A loop-rich protein surface that mixes acidic, polar and aromatic side chains poses a chemical problem: a binder must cover its greasy patches while giving partners to the polar groups it takes out of water. Here the surface belongs to a permease from Exiguobacterium, and the binder is a nanobody. Nothing was measured at the bench, so every structure and outcome below is a computed prediction.

Target sequence: MISRFDLDKVIVAGTCAGIDDTYSHLDVIVPHRAVQYDYTVKEVEPLIKQSFIVDIPLAHYGNDFFTGTIATADRAVVMWKDYVELNEHGITIADTEAGAIAYICKKNGVECIIVKGISDFPTDERNTNPVDSNMEQINVYIANTPKVMNKIFDDYLIRFI

Starting nanobody: QVQLVESGGGLVQAGGSLRLSCAASGRDSDRLPIGWFRQAPGKEREIVGAIGGRSGTTYYADSVRGRVTISRDYAQNTVYLQMNSLKPEDTAVYYCAASRTAYVGDLRDPSFANYWGQGTQVTVSS

Folding the sequences together gives this model.
Amino acid sequence: MISRFDLDKVIVAGTCAGIDDTYSHLDVIVPHRAVQYDYTVKEVEPLIKQSFIVDIPLAHYGNDFFTGTIATADRAVVMWKDYVELNEHGITIADTEAGAIAYICKKNGVECIIVKGISDFPTDERNTNPVDSNMEQINVYIANTPKVMNKIFDDYLIRFI
Amino acid sequence: QVQLVESGGGLVQAGGSLRLSCAASGRDSDRLPIGWFRQAPGKEREIVGAIGGRSGTTYYADSVRGRVTISRDYAQNTVYLQMNSLKPEDTAVYYCAASRTAYVGDLRDPSFANYWGQGTQVTVSS
Repeated sequence: MISRFDLDKVIVAGTCAGIDDTYSHLDVIVPHRAVQYDYTVKEVEPLIKQSFIVDIPLAHYGNDFFTGTIATADRAVVMWKDYVELNEHGITIADTEAGAIAYICKKNGVECIIVKGISDFPTDERNTNPVDSNMEQINVYIANTPKVMNKIFDDYLIRFI
Repeated sequence: QVQLVESGGGLVQAGGSLRLSCAASGRDSDRLPIGWFRQAPGKEREIVGAIGGRSGTTYYADSVRGRVTISRDYAQNTVYLQMNSLKPEDTAVYYCAASRTAYVGDLRDPSFANYWGQGTQVTVSS
């Protein structure tokens, strides 16, 4: 994270996968905590890297928005079994970038606010057709991404600048 | 706006049982985690337990573990706190609270509660 100007604040806006079933598509979440986790390709259980946890104070921005914990990993694919395990560790949304950005901001004394909209959910066990398609999740992601970004810019961004 | 109304408090003998109710209304109220808290005279508000929005996952404080059960009736949009084997130290005002954080474990810190009920008094006589 290198900025070309005097940074008081960085705002990370974008999409995320929903982990907790409290949320619905297009909900906007402003996480109070960002974590990074790593898992190997060969089914090793994900590990939350304790030194990379970032708490994000939000009280002075209000209390009428969803909060939660965002987990960042180097892969965007989240399967049902990963979804359950992550939620058991208190993770409620996931992406591939925000946790790393928040950590760099913390190291540099820069406030980082994360504003994410739910574009898609992982493959759901409630689907009785065992052939779930990555295409279906991708189509939902594509359809929801512009709606998420419009909602963030229209309704949320001003709260944090 | 979420509104919460507690009921079911009262006077009970030590060793007795009591069921508290938290009726929720307002936007999103049926999918928010709900926590039960209590505040004894001269003490800080402390968590008793909590239940997830849709997951049904529960958390119970150690001081009440094994003596309380939290359940949720989605049709009535009501959360119940069943308390058994009551002790005089359970005497307090009991509050329900709802949170816009999805993870029930975050409610161990009352600052994550966004909406509070008015409270209901529970008095346990020795």

Residues are numbered sequentially along each chain, not by an antibody scheme. All substitutions are in the binder, and each mutant is compared with the parent, the best design up to that point.

## P33I and T101V

What happens when P33I in CDR1 is paired with T101V in CDR3? The mutant scores below the parent. Position 33 makes no lasting target contact either way, and valine rests against target T67 as threonine does. Binder R31 loses its hydrogen bond to target S24, but neither substitution can be singled out.

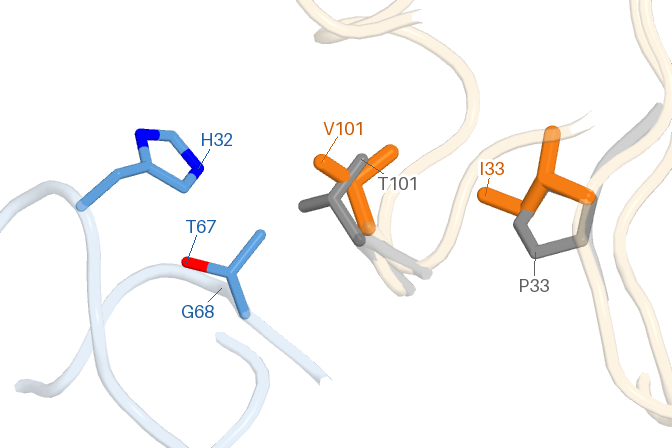
T101V and P33I with target H32, T67 and G68, showing old side chains in gray, new ones in orange and target residues in blue. Throughout, dashed lines are the polar contacts of just the one model drawn; some don't hold up in repeat predictions, and the text doesn't count them.

## R31I and T101R

How do R31I in CDR1 and T101R in CDR3 fare? They score far below the parent, and the model cannot place the binder reliably. The parent's R31 forms a salt bridge with target D27, hydrogen-bonds to S24 and lies against F66. Isoleucine cannot make those polar links, though a bulky arginine beside target T67 may also contribute.

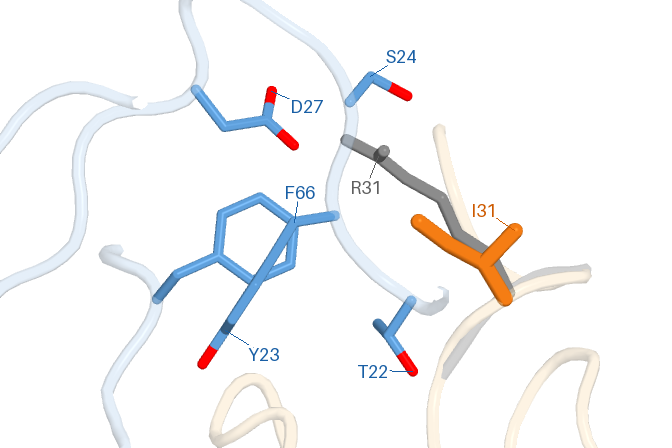
R31I, laid onto the parent's pose, with target T22, Y23, S24, D27 and F66.

## G53N and Y103A

What follows from G53N in CDR2 with Y103A in CDR3? The predicted effect is strongly negative, leaving no dependable binding arrangement. In the parent, G53 grazes target T22 and Y103 covers target G90. Crowding at the former site or losing the ring at the latter could be responsible.

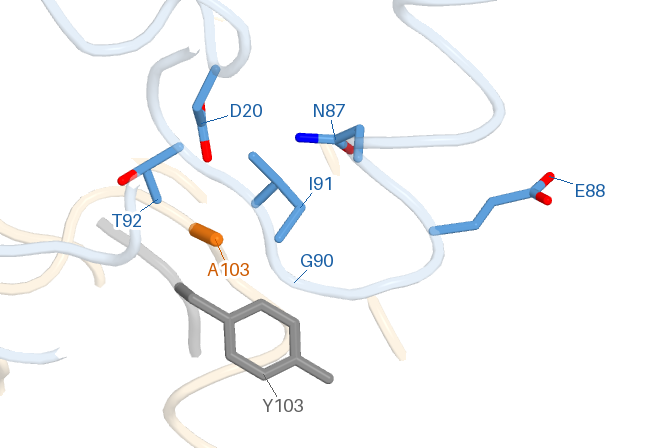
Y103A with target D20, N87, E88, G90, I91 and T92.

## F112L

What does F112L in CDR3 do? It is predicted to strengthen binding, and this mutant becomes the parent. Leucine meets target H32, as phenylalanine did. Elsewhere, binder D28 gains contact with target F66 and binder R54 with target T22 and S24, while binder D106 loses its hydrogen bond to H32. The smaller side chain may let the loops settle differently.

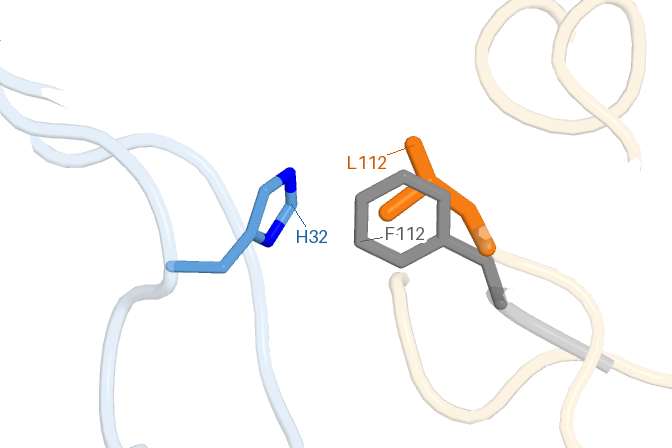
F112L with target H32.

## D106Y

How does D106Y in CDR3 compare? It is inferior by the score. Aspartate only brushes target H32, whereas tyrosine lies against H32 and G90 and hydrogen-bonds to T69 and the G90 backbone. However, binder R100, A102 and L112 lose links to target N63, T92 and H32, respectively. The ring seems to make its contacts at its neighbors' expense.

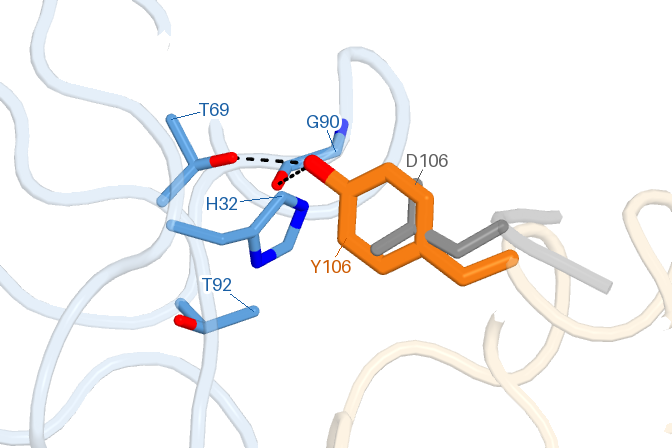
D106Y with target H32, T69, G90 and T92.

## T101V

What is the effect of T101V alone? The predicted effect is negative. Threonine lightly touches target H32, T67 and G68; valine sits more firmly against T67, while binder D28 loses target F66. Since valine is similar in shape but lacks the hydroxyl, this spot may prefer a polar group.

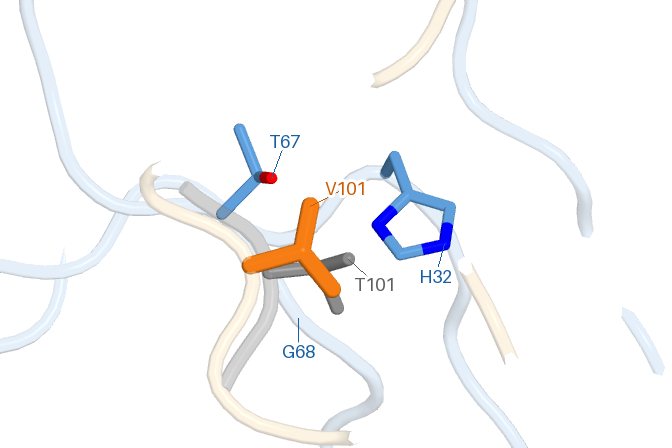
T101V with target H32, T67 and G68.

## Y115H

Where does Y115H in CDR3 place the design? It scores below the parent. Tyrosine hydrogen-bonds to the backbone of target N63, which the shorter histidine only skims, probably for lack of reach. Binder R54 also loses contact with target D21.

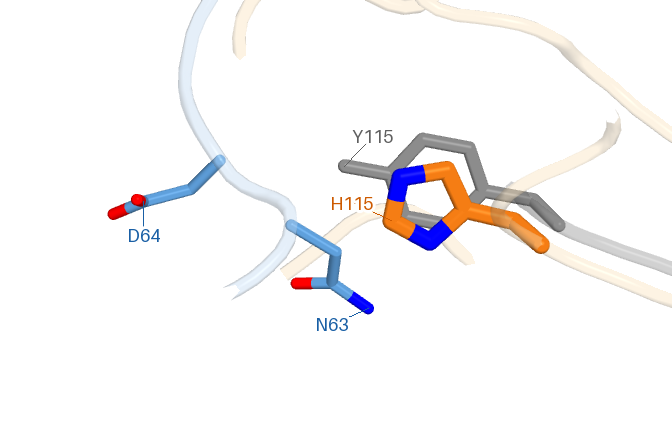
Y115H with target N63 and D64.

## S55R and L112E

What comes of S55R in CDR2 with L112E in CDR3? The pair is predicted to weaken binding. Arginine forms a salt bridge with target D21, which serine hardly reaches, but glutamate gives up leucine's close fit with target H32. Binder R54 also loses target D21, and binder A102 loses target T92. These losses may outweigh the new charge pair.

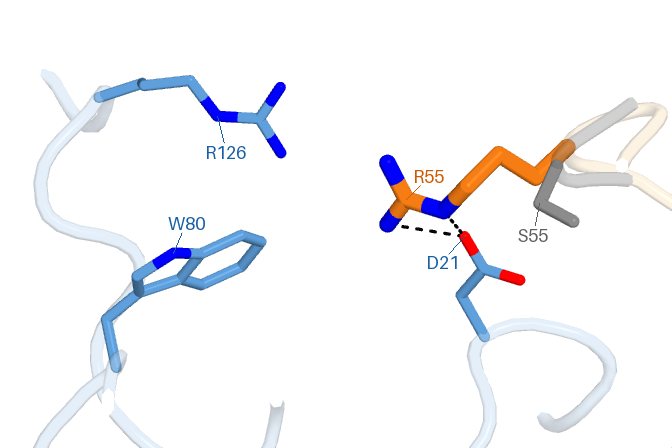
S55R with target D21, W80 and R126.

## R31Y

How does the design respond to R31Y in CDR1? It scores far below the parent, with no trustworthy placement on the target. Arginine here pairs with target D27, hydrogen-bonds to the T22 backbone and leans on F66. Tyrosine offers a ring but no positive charge, so this isolated substitution suggests that the salt bridge is an anchor.

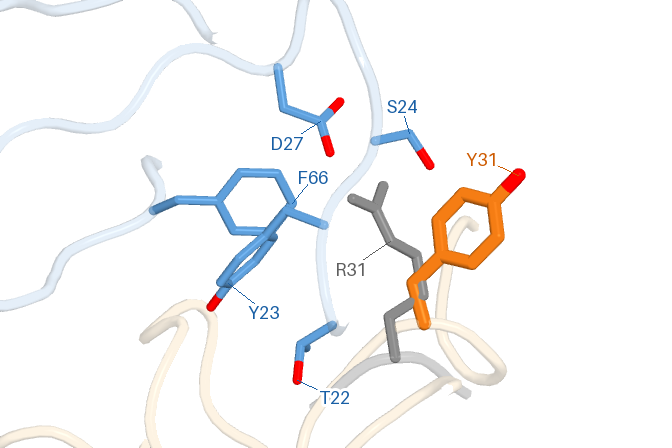
R31Y with target T22, Y23, S24, D27 and F66.

## R54K

What does R54K in CDR2 change? The score is essentially level, and the parent is retained. Lysine keeps arginine's contact with target T22 and hydrogen bond to S24, though not its contact with D21; binder D28 also loses target F66. Either long, basic side chain appears to serve.

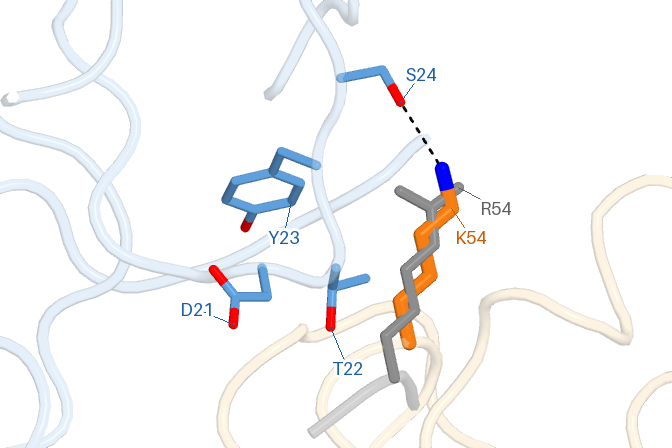
R54K with target D21, T22, Y23 and S24.

## L32G and R54S

How do L32G in CDR1 and R54S in CDR2 perform together? The mutant is inferior by the score. Glycine loses leucine's contact with target F66. Serine hydrogen-bonds to the target's T22 backbone but gives up arginine's bond to S24, and binder R100 loses contact with target D64. Either shortening could account for the decline.

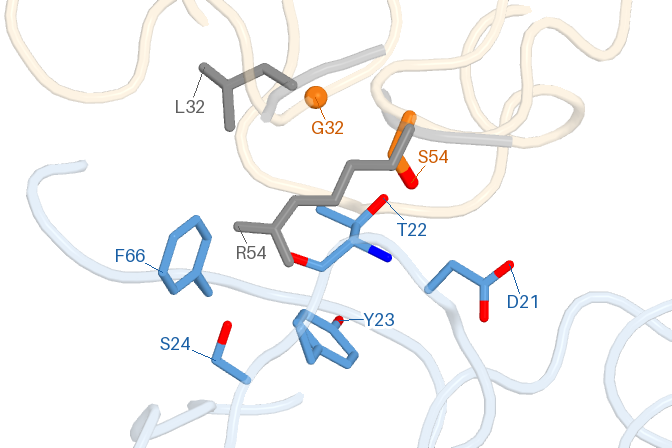
R54S and L32G with target D21, T22, Y23, S24 and F66.

## T101D and D106S

What results from T101D and D106S, both in CDR3? The predicted effect is positive, and both are carried forward. Where threonine made only light contact, aspartate hydrogen-bonds to target H32 and fits against T67 and G68. S106 lacks even the faint H32 contact of D106. The pair plausibly moves a carboxylate to a better position for the histidine, although the two contributions are not separated.

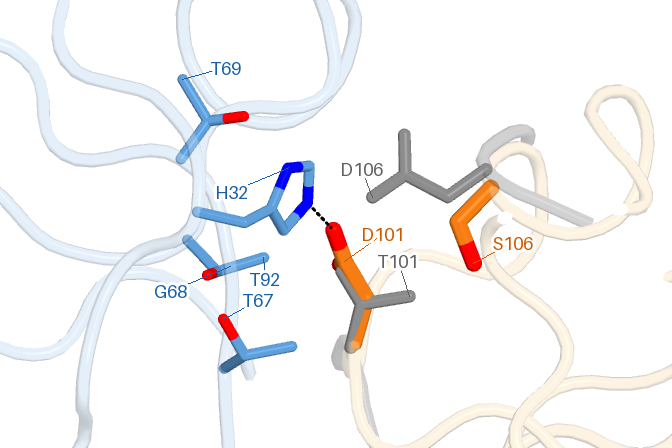
T101D and D106S with target H32, T67, G68, T69 and T92.

## L32I and R100I

What happens with L32I in CDR1 and R100I in CDR3? The mutant is far inferior by the score, and the binder shifts on the target. I32 still meets target F66, and I100 keeps the backbone-to-backbone hydrogen bond with target T67. Arginine's bond to the target's N63 backbone and its D64 contact disappear, as do hydrogen bonds from binder R54 and Y115. Losing R100 is the likelier cause, though it is not tested alone.

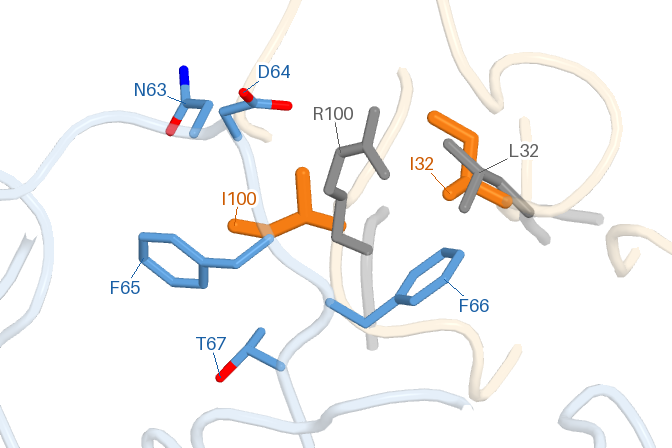
R100I and L32I with target N63, D64, F65, F66 and T67.

## Y103L

How does Y103L in CDR3 fare? It scores below the parent. Leucine keeps tyrosine's contact with target G90 and adds T92, while binder R100 gains a salt bridge with target D64. These contacts do not explain the drop; a flat ring may simply suit the exposed backbone of a glycine better.

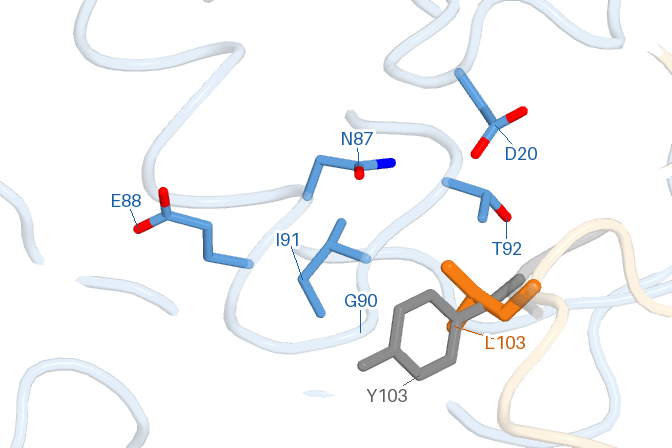
Y103L with target D20, N87, E88, G90, I91 and T92.

## L32M and A102V

What do L32M in CDR1 and A102V in CDR3 bring? They are predicted to strengthen binding, and both enter the parent. Alanine touches target T22 and Y23; valine also reaches D20, F66 and T92, apparently filling a hollow. Methionine gives up leucine's F66 contact, while binder R27 gains a salt bridge with target D64 and binder R31 nestles against target T22. Valine is the more evident contributor, but only the pair is tested.

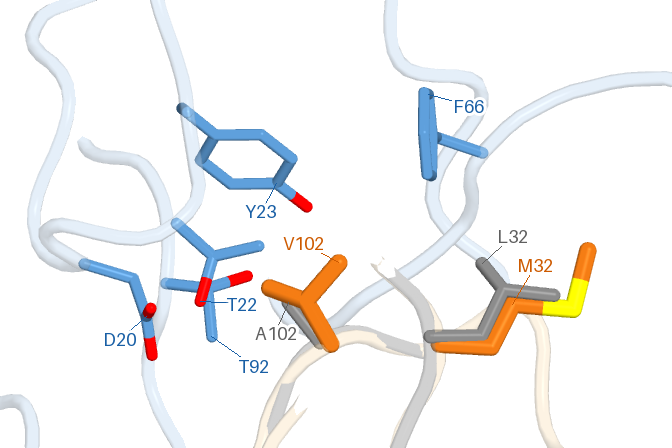
A102V and L32M with target D20, T22, Y23, F66 and T92.

## R31Y and Y115E

What is the outcome of R31Y combined with Y115E in CDR3? The predicted effect is negative. Y31 lies against target D27 and F66 but loses arginine's salt bridge to D27 and hydrogen bond to the T22 backbone. Position 115 only grazes target N63, before and after. The result fits a need for charge at 31, though glutamate may share the blame.

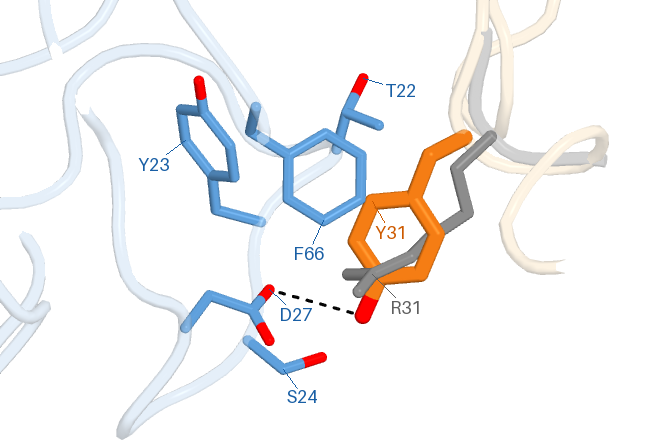
R31Y with target T22, Y23, S24, D27 and F66.

## D101V and V102G

How do D101V and V102G in CDR3 compare? They score far below the parent, and the modelled complex becomes unreliable. Valine cannot supply aspartate's hydrogen bond to target H32, and glycine has no side chain to fill the space among target D20, T22, Y23, F66 and T92. Both losses may matter.

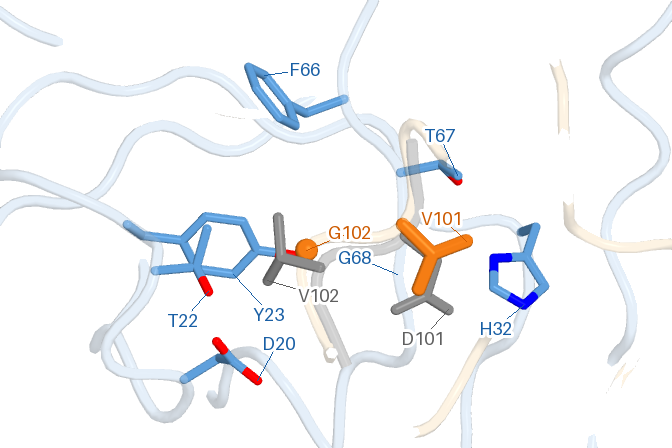
V102G and D101V with target D20, T22, Y23, H32, F66, T67 and G68.

## The design and its target

The best design carries L32M, T101D, A102V, D106S and F112L. It scores far above the start, and its interface is predicted with confidence.

Final nanobody: QVQLVESGGGLVQAGGSLRLSCAASGRDSDRMPIGWFRQAPGKEREIVGAIGGRSGTTYYADSVRGRVTISRDYAQNTVYLQMNSLKPEDTAVYYCAASRDVYVGSLRDPSLANYWGQGTQVTVSS

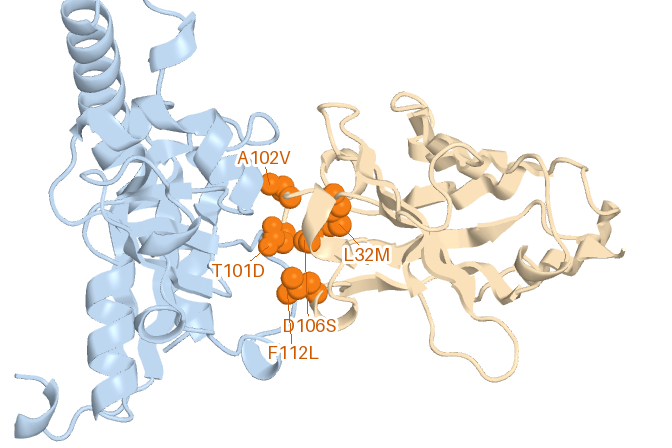
The whole final complex, with the target in pale blue, the binder in pale orange and side chains that differ from the start as orange spheres.

The predictions favor arginines at binder positions 31 and 100, facing target D27 and the N63–F65 stretch, with binder R27 also pairing with target D64. In CDR3 they favor aspartate at 101 and leucine at 112 against target H32, valine at 102 among target T22, Y23 and F66, and tyrosine at 103 over target G90 and bonded to the E88 backbone. Arginine or lysine suits 54, beside target S24, and tyrosine is preferred to histidine at 115.

They disfavor neutral replacements for R31, valine at 101, a bulky ring at 106 and, on the evidence of paired substitutions, stripping the side chains at 100, 102 or 103. An added contact is no guarantee of a better design, especially when it displaces those already there.